# Mutating a nanobody against the thiamine biosynthesis protein ThiS

The target was ThiS, a small sulfur-carrier protein of thiamine biosynthesis, and the binder was a 120-residue nanobody.

Target sequence: MEILLNGEIYKIPENYALSDLIMRLNLQEKRIAVEINEDIIPRSQYIHRCLQSGDKVEIVHAIGGGSN

Starting nanobody: EVQLVESGGGLVQPGGSLRLSCAASGFTISSYTMAWFRQAPGKEREFVAESLVSGRAFYGASVVGRFTMSRDDSKNTVYLQMNSLRAEDTAVYYCAAIRHTLGSPSTEYWGQGTLVTVSS

This is the structural model for those sequences.
């Protein structure tokens, strides 16, 4: 299936949760913020959020690291 | 030099089993998504299975329940156990290693393929 990841079409297998996408992208130990369809998804919910075809996923790094 | 080398293909009767192996060299698979694809004559390449570094595996609809993918990071090798084989499983099976990144092109390595023929 296809999602929009940071504005680009991105192909993933069926039945991916957001946690699986984070693992695929090697972001599991990074400080990040995630939005799906403009809703912020807390890290505690990554395993519960199933991705759907056409989801608009935005992933950004936490700003705090950059100011240091 | 980076290489993926598939093995274990061959001729098998319907209902039989085969185990494919994919040995990686020149890199370690521990941070890669490993995948199997297949291509039958005259058809487009089809997704078969994927294993995330977490150990979670995902399968194509045509093989779910019959195929099992596993990885052995200590041997730098992935496996595809194929059970209950059918004639429509006949294809060249390819191993792939993909390091996905956010905002950059993925790194992809592909093997040359191993032929599986399911025929009585």
């Amino acid at each position: 299936m296809e999602i929009l990841l940071n504005g680009e079409i991105y192909k993933i297998p069926e039945n991916y949760a957001l946690s699986d996408l984070i693992m695929r992208l090697n972001l599991q130990e990074k400080r990040i913020a995630v939005e799906i369809n403009e809703d912020i998804i807390p890290r505690s919910q990554y395993i519960h959020r199933c991705l759907q075809s056409g989801d608009k996923v935005e992933i950004v790094h936490a700003i705090g690291g950059g100011s240091n | 030099e980076v290489q993926l080398v598939e093995s274990g293909g061959g001729l098998v009767q319907p209902g039989g089993s085969l185990r494919l192996s994919c040995a990686a060299s020149g890199f370690t698979i521990s941070s890669y998504t490993m995948a199997w694809f297949r291509q039958a004559p005259g058809k487009e390449r089809e997704f078969v299975a994927e294993s995330l570094v977490s150990g979670r595996a995902f399968y194509g609809a045509s093989v779910v329940g019959r195929f099992t993918m596993s990885r052995d990071d200590s041997k730098n090798t992935v496996y595809l156990q194929m059970n209950s084989l059918r004639a429509e499983d006949t294809a060249v099976y390819y191993c792939a290693a993909i390091r996905h990144t956010l905002g950059s092109p993925s790194t992809e390595y592909w093997g040359q393929g191993t032929l599986v023929t399911v025929s009585s």

The site on ThiS spanned a loop (P13 to Y16), a helix (D20 to L25), the residues following it and nearby strands (L5, I59). Numbering is sequential along each chain, with no antibody scheme applied.

All structures and outcomes were computed, not measured, with effects judged by comparing predicted interfaces. Each round mutated the best design so far, called the reference.

## Round 1: positions 52, 54 and 102

Changing L to W at position 52, S to L at 54 and L to Y at 102 was predicted to be very harmful. In CDR2, L52 had packed against target Y16, D20, M23 and R24, and S54 against M23, while L102 in CDR3 had touched target L5 and I59. The variant could not be placed reliably. All the replacements were larger, so crowding was a plausible cause.

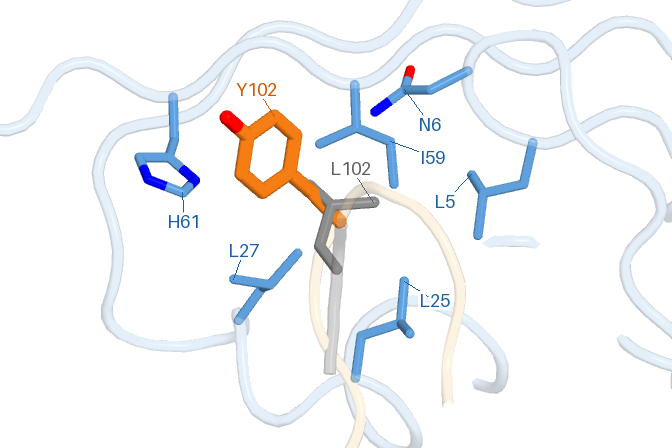
L to Y at position 102 near target L5 and I59, with the old side chain gray, the new one orange and target residues blue. Throughout, dashed lines are the polar contacts of just the one model drawn; only those that persist from model to model count as bonds in the text.

## Round 2: positions 54, 99 and 102

Predicted affinity fell with S to T at position 54, R to Q at 99 and L to P at 102. T54 still met target M23, but Q99 gave up the arginine's faint contact with N26, and P102 moved from the L5 and I59 patch to L25 and L27. Binder T101 gained a hydrogen bond to the target's L25 backbone, while H100 lost its packing on R24 and its backbone hydrogen bond to N26. The rigid proline may have reshaped CDR3.

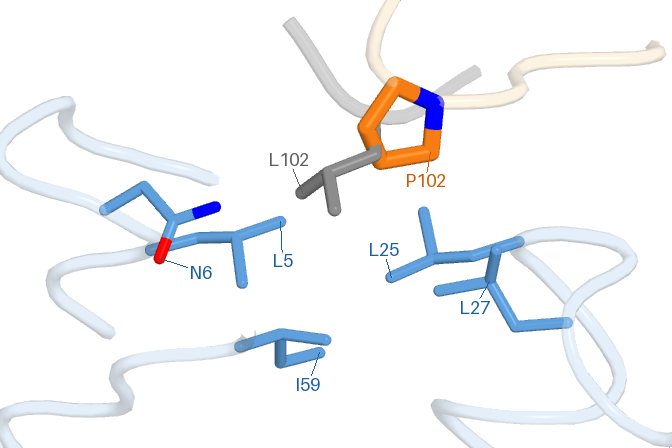
L to P at position 102, with target L5, L25, L27 and I59.

## Round 3: positions 52, 56 and 58

The combination of L to W at position 52, R to N at 56 and F to I at 58 underperformed badly in silico. In the starting design, still the reference, R56 formed a salt bridge with target D20, and F58 lay against P13, N15, Y16 and D20. No dependable complex emerged. Asparagine lacks the charge for that bridge and isoleucine lacks a flat ring, so several CDR2 contacts were probably disturbed together.

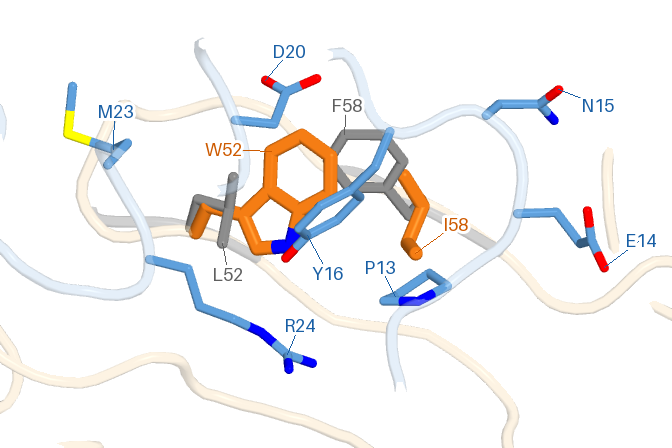
L to W at position 52 and F to I at 58, overlaid on the earlier pose near target P13, Y16, D20 and R24.

## Round 4: positions 50, 58 and 99

Mutating E to L at position 50, F to Y at 58 and R to K at 99 was predicted to weaken binding sharply. E50, in CDR2, had touched target P13, hydrogen-bonded to Y16 and formed a salt bridge with R24. Leucine can make neither polar interaction, which made it the likeliest reason that the pose became uncertain, although the other mutations could have contributed.

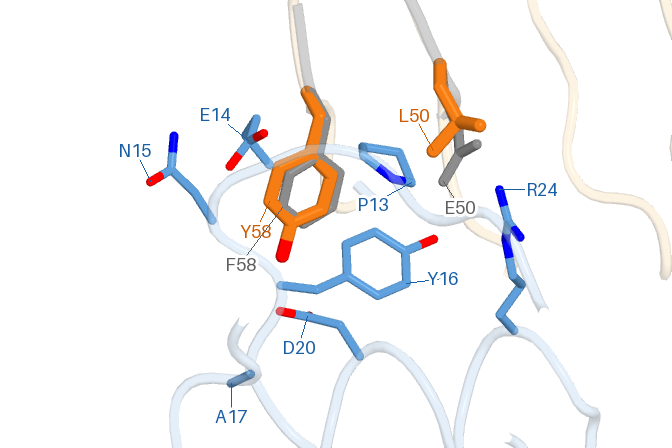
F to Y at position 58 and E to L at 50, overlaid on the earlier pose near target P13, Y16, D20 and R24.

## Round 5: position 100

Predicted binding was improved by H to Y at position 100, and this variant became the reference. Like the histidine, the CDR3 tyrosine hydrogen-bonded to target R24, packed on R24 and L25, and made a backbone hydrogen bond to N26. These unchanged contacts did not explain the gain. The larger ring may have covered the helix end better while still offering a polar group.

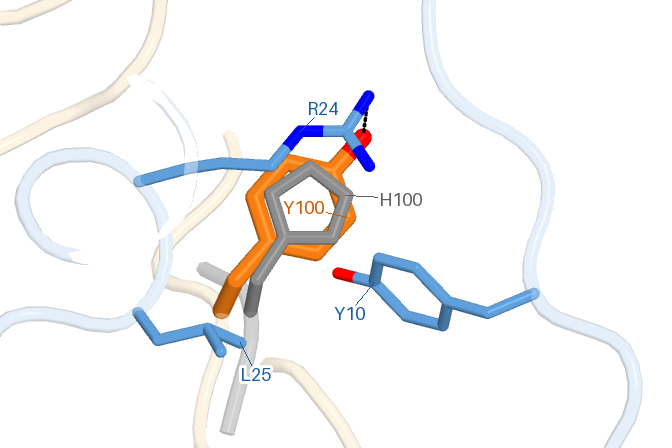
H to Y at position 100, with target Y10, R24 and L25.

## Round 6: positions 56, 58 and 102

Predicted affinity fell steeply with R to H at position 56, F to L at 58 and L to G at 102. The model found no convincing arrangement. Histidine, short and mostly neutral, was probably a poor substitute opposite target D20, and leucine offered less surface to the P13 loop. Glycine removed the side chain that had rested on target L5, L27 and I59.

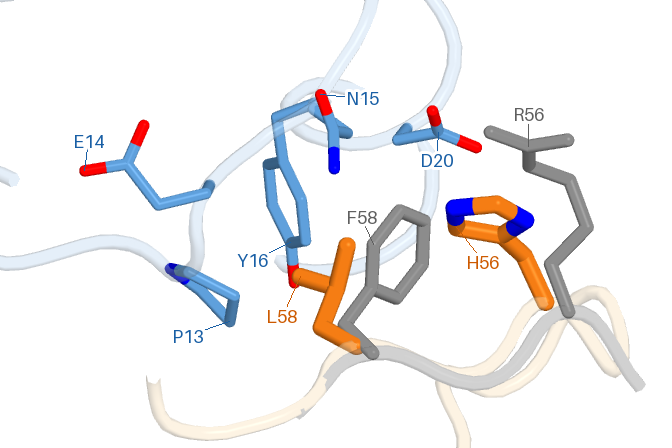
F to L at position 58 and R to H at 56, overlaid on the earlier pose near target P13, Y16 and D20.

## Round 7: positions 50, 56 and 100

Changing E to G at position 50, R to S at 56 and Y to V at 100 was predicted to be highly harmful. These mutations removed the side chains that formed salt bridges with target R24 and D20, along with the ring that hydrogen-bonded to R24. The pose was left unresolved, plausibly because so little remained to grip the charged helix.

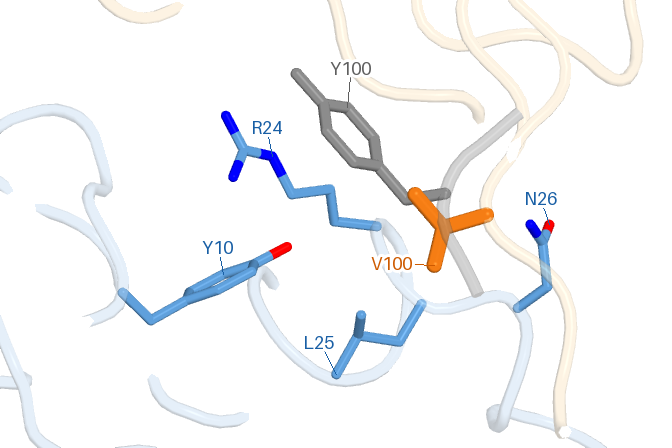
Y to V at position 100, overlaid on the earlier pose near target R24, L25 and N26.

## Round 8: positions 52, 58 and 102

With L to F at position 52, F to N at 58 and L to F at 102, predicted binding was greatly reduced. The nanobody shifted. F52 kept only target M23 and R24, N58 merely grazed Y16, and F102 left L5 to lie against L27, I32, I59, V60 and H61. Binder T33 gained contacts with target R24, and V53 traded M23 for N26, while S54 and R56 lost their packing on the helix. The new contacts apparently could not replace the original CDR2 fit.

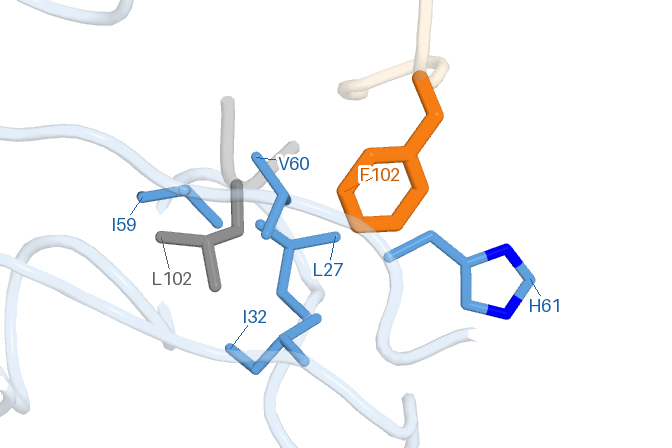
L to F at position 102, with the old binder laid onto the new pose near target L27, I32, I59 and H61.

## Round 9: positions 56, 99 and 103

Mutating R to K at position 56, R to Y at 99 and G to E at 103 was predicted to strengthen binding, and all were carried forward. K56 preserved the salt bridge with target D20. Y99 packed against N26, which the arginine had only brushed, and E103 hydrogen-bonded to H61 where glycine had made no lasting contact. Binder L52 lost its contact with target Y16. The added CDR3 contacts may have supplied the gain, but no mutation was tested alone.

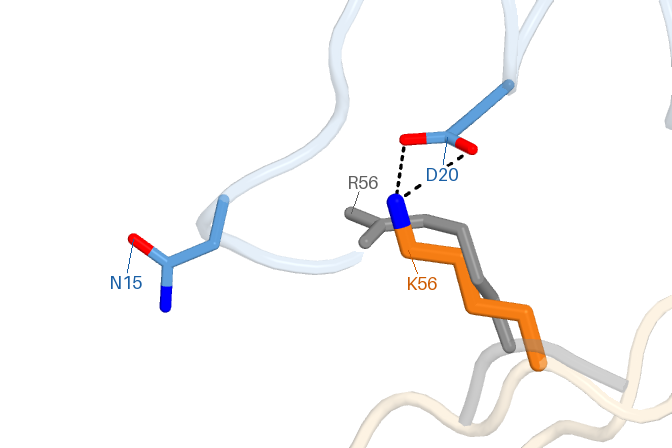
R to K at position 56, with target N15 and D20.

## Round 10: positions 54, 101 and 104

The variant with S to N at position 54, T to V at 101 and S to G at 104 outperformed the reference in silico and replaced it. N54 packed on target M23 as serine had, V101 stayed marginal to L25, and position 104 remained without a consistent partner. The contacts offered no explanation, though a subtle change in loop shape was possible.

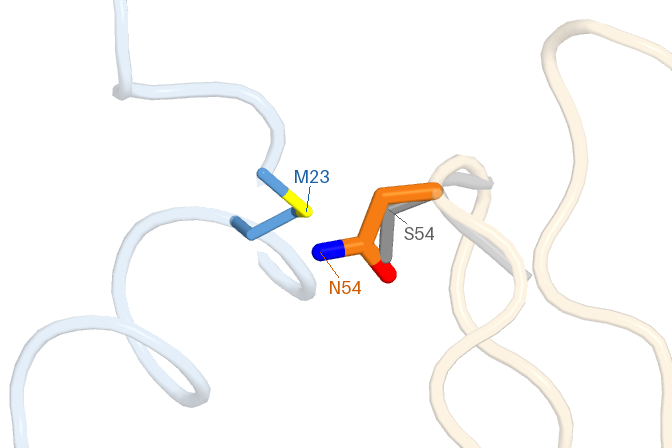
S to N at position 54, with target M23.

## Round 11: positions 50, 99 and 102

Predicted affinity dropped sharply after E to L at position 50, Y to R at 99 and L to Y at 102. No trustworthy pose remained. The variant lacked the glutamate that engaged target Y16 and R24 and the ring that lay on N26, and it carried a bulkier, more polar group where leucine had met L5, L27 and I59. Any of these might have contributed.

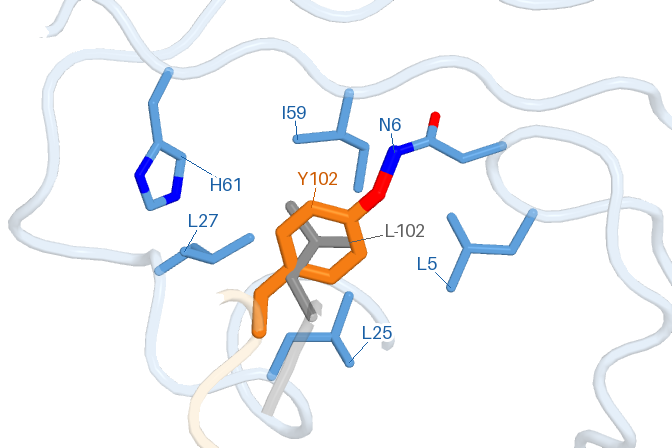
L to Y at position 102, with target L5, L27, I59 and H61.

## Round 12: position 100

The mutation Y to W at position 100 was predicted to weaken binding. Tryptophan kept the packing on target R24 and L25 and the backbone hydrogen bond to N26, and it also reached Y10. However, it lost the hydrogen bond to R24 that both histidine and tyrosine had made. This suggested that the polar link was worth more than extra aromatic surface.

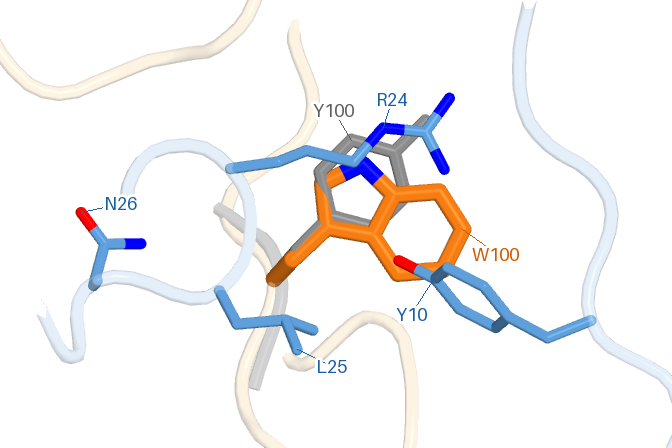
Y to W at position 100, with target Y10, R24, L25 and N26.

## Round 13: positions 50, 52 and 54

Together, E to Y at position 50, L to G at 52 and N to D at 54 greatly reduced predicted binding. The complex could not be modelled with confidence. Tyrosine could not supply the negative charge facing target R24, and glycine probably left a gap where leucine had packed on D20, M23 and R24.

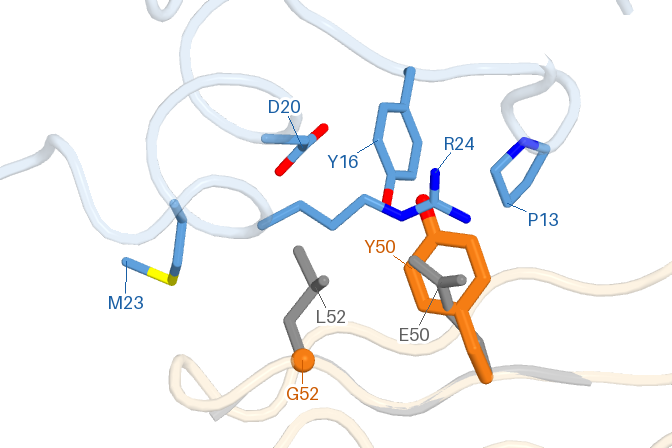
E to Y at position 50 and L to G at 52, overlaid on the earlier pose near target Y16, D20, M23 and R24.

## Round 14: positions 54, 58 and 99

The variant with N to D at position 54, F to Y at 58 and Y to R at 99 heavily underperformed the reference in silico. D54 still touched target M23, and Y58 gained a hydrogen bond to D20 but lost N15. R99 made only glancing contact with N26, and binder Y100 lost its hydrogen bond to target R24. Those losses, perhaps with repulsion between binder D54 and target D20, seemed to outweigh the new bond.

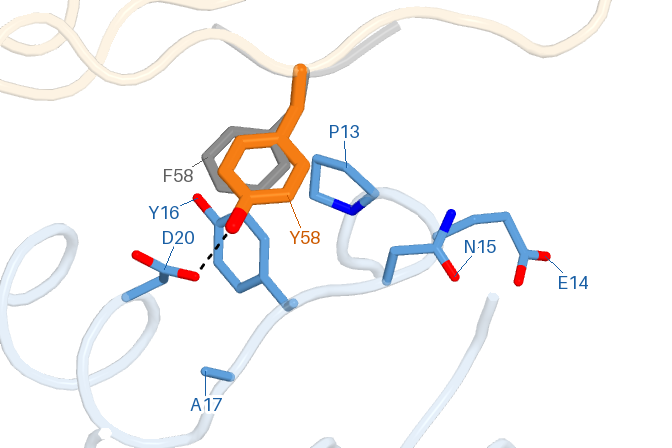
F to Y at position 58, with target P13, N15, Y16 and D20.

## Round 15: positions 33, 58 and 100

Changing T to S at position 33, F to R at 58 and Y to L at 100 was predicted to weaken binding severely. T33, in CDR1, had been only lightly in touch with target R24. The absence of a credible pose more likely reflected removal of the aromatic rings, one from the P13 loop and the other from R24 and L25.

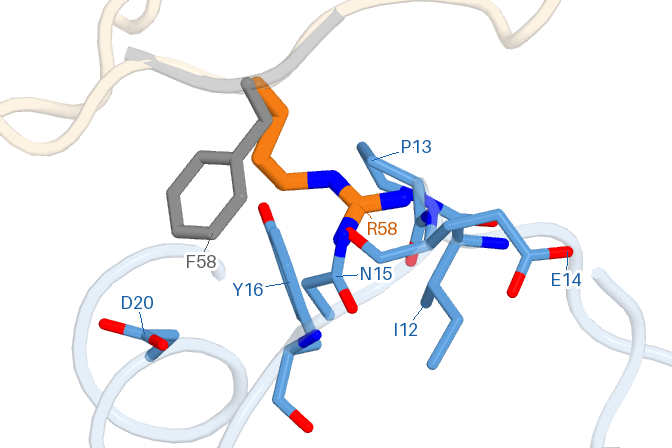
F to R at position 58, overlaid on the earlier pose near target P13, N15, Y16 and D20.

## Round 16: positions 52, 56 and 102

Predicted affinity fell far below the reference with L to W at position 52, K to N at 56 and L to I at 102. W52 retained the leucine's partners, but N56 lost the salt bridge to target D20, and I102 left L5 for V60 and H61 while keeping L27 and I59. Binder E50, V53 and F58 lost packing on target P13, M23 and N15, respectively. The missing charge and altered shapes probably loosened CDR2.

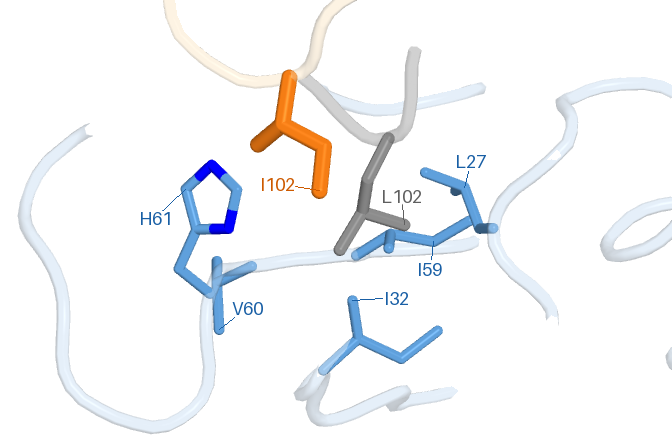
L to I at position 102, with the old binder laid onto the new pose near target L27, I59, V60 and H61.

## Round 17: positions 50, 52 and 102

Mutating E to S at position 50, L to H at 52 and L to R at 102 was predicted to be strongly harmful. The variant had no well-defined pose. Serine could not form the salt bridge with target R24, and polar or charged groups probably fitted poorly where the leucines had packed against the helix and the hydrophobic L5, L27 and I59 patch.

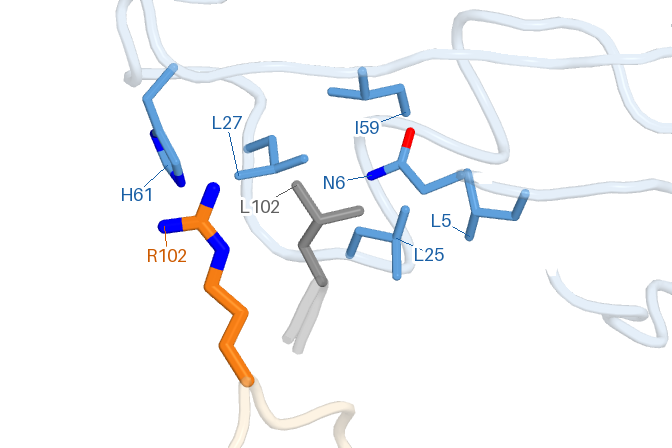
L to R at position 102, overlaid on the earlier pose near target L5, L27 and I59.

## The best design and what ThiS favored

The best design came from round 10 and carried N54, K56, Y99, Y100, V101, E103 and G104. It far outperformed the starting nanobody in silico, and its interface was predicted with confidence.

Final nanobody: EVQLVESGGGLVQPGGSLRLSCAASGFTISSYTMAWFRQAPGKEREFVAESLVNGKAFYGASVVGRFTMSRDDSKNTVYLQMNSLRAEDTAVYYCAAIYYVLEGPSTEYWGQGTLVTVSS

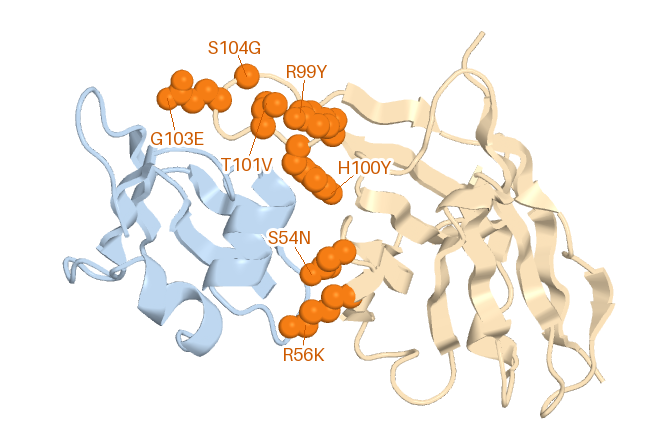
The whole final complex, with the target pale blue, the binder pale orange and side chains that differ from the start as orange spheres.

The predictions favored complementary charges along the target helix: binder E50 facing R24 and hydrogen-bonding to Y16, and lysine or arginine at 56 facing D20. Around these, they favored L52 against the helix, V53 and N54 on M23, F58 along the P13 loop with framework F47 beside it, and L102 on the L5, L27 and I59 patch. Every variant replacing E50, L52, F58 or L102 did worse, although each also carried other mutations.

The clearest evidence concerned position 100, where single mutations favored tyrosine, an aromatic residue that packed on target L25 and hydrogen-bonded to R24. Y99 against target N26 was supported only as part of a group, as was E103, whose bond to H61 was not among the final design's contacts. The predictions argued against removing either salt bridge, changing the size or shape of the well-fitted leucines, replacing the phenylalanine at 58, and giving up the hydrogen bond to R24 for a larger ring.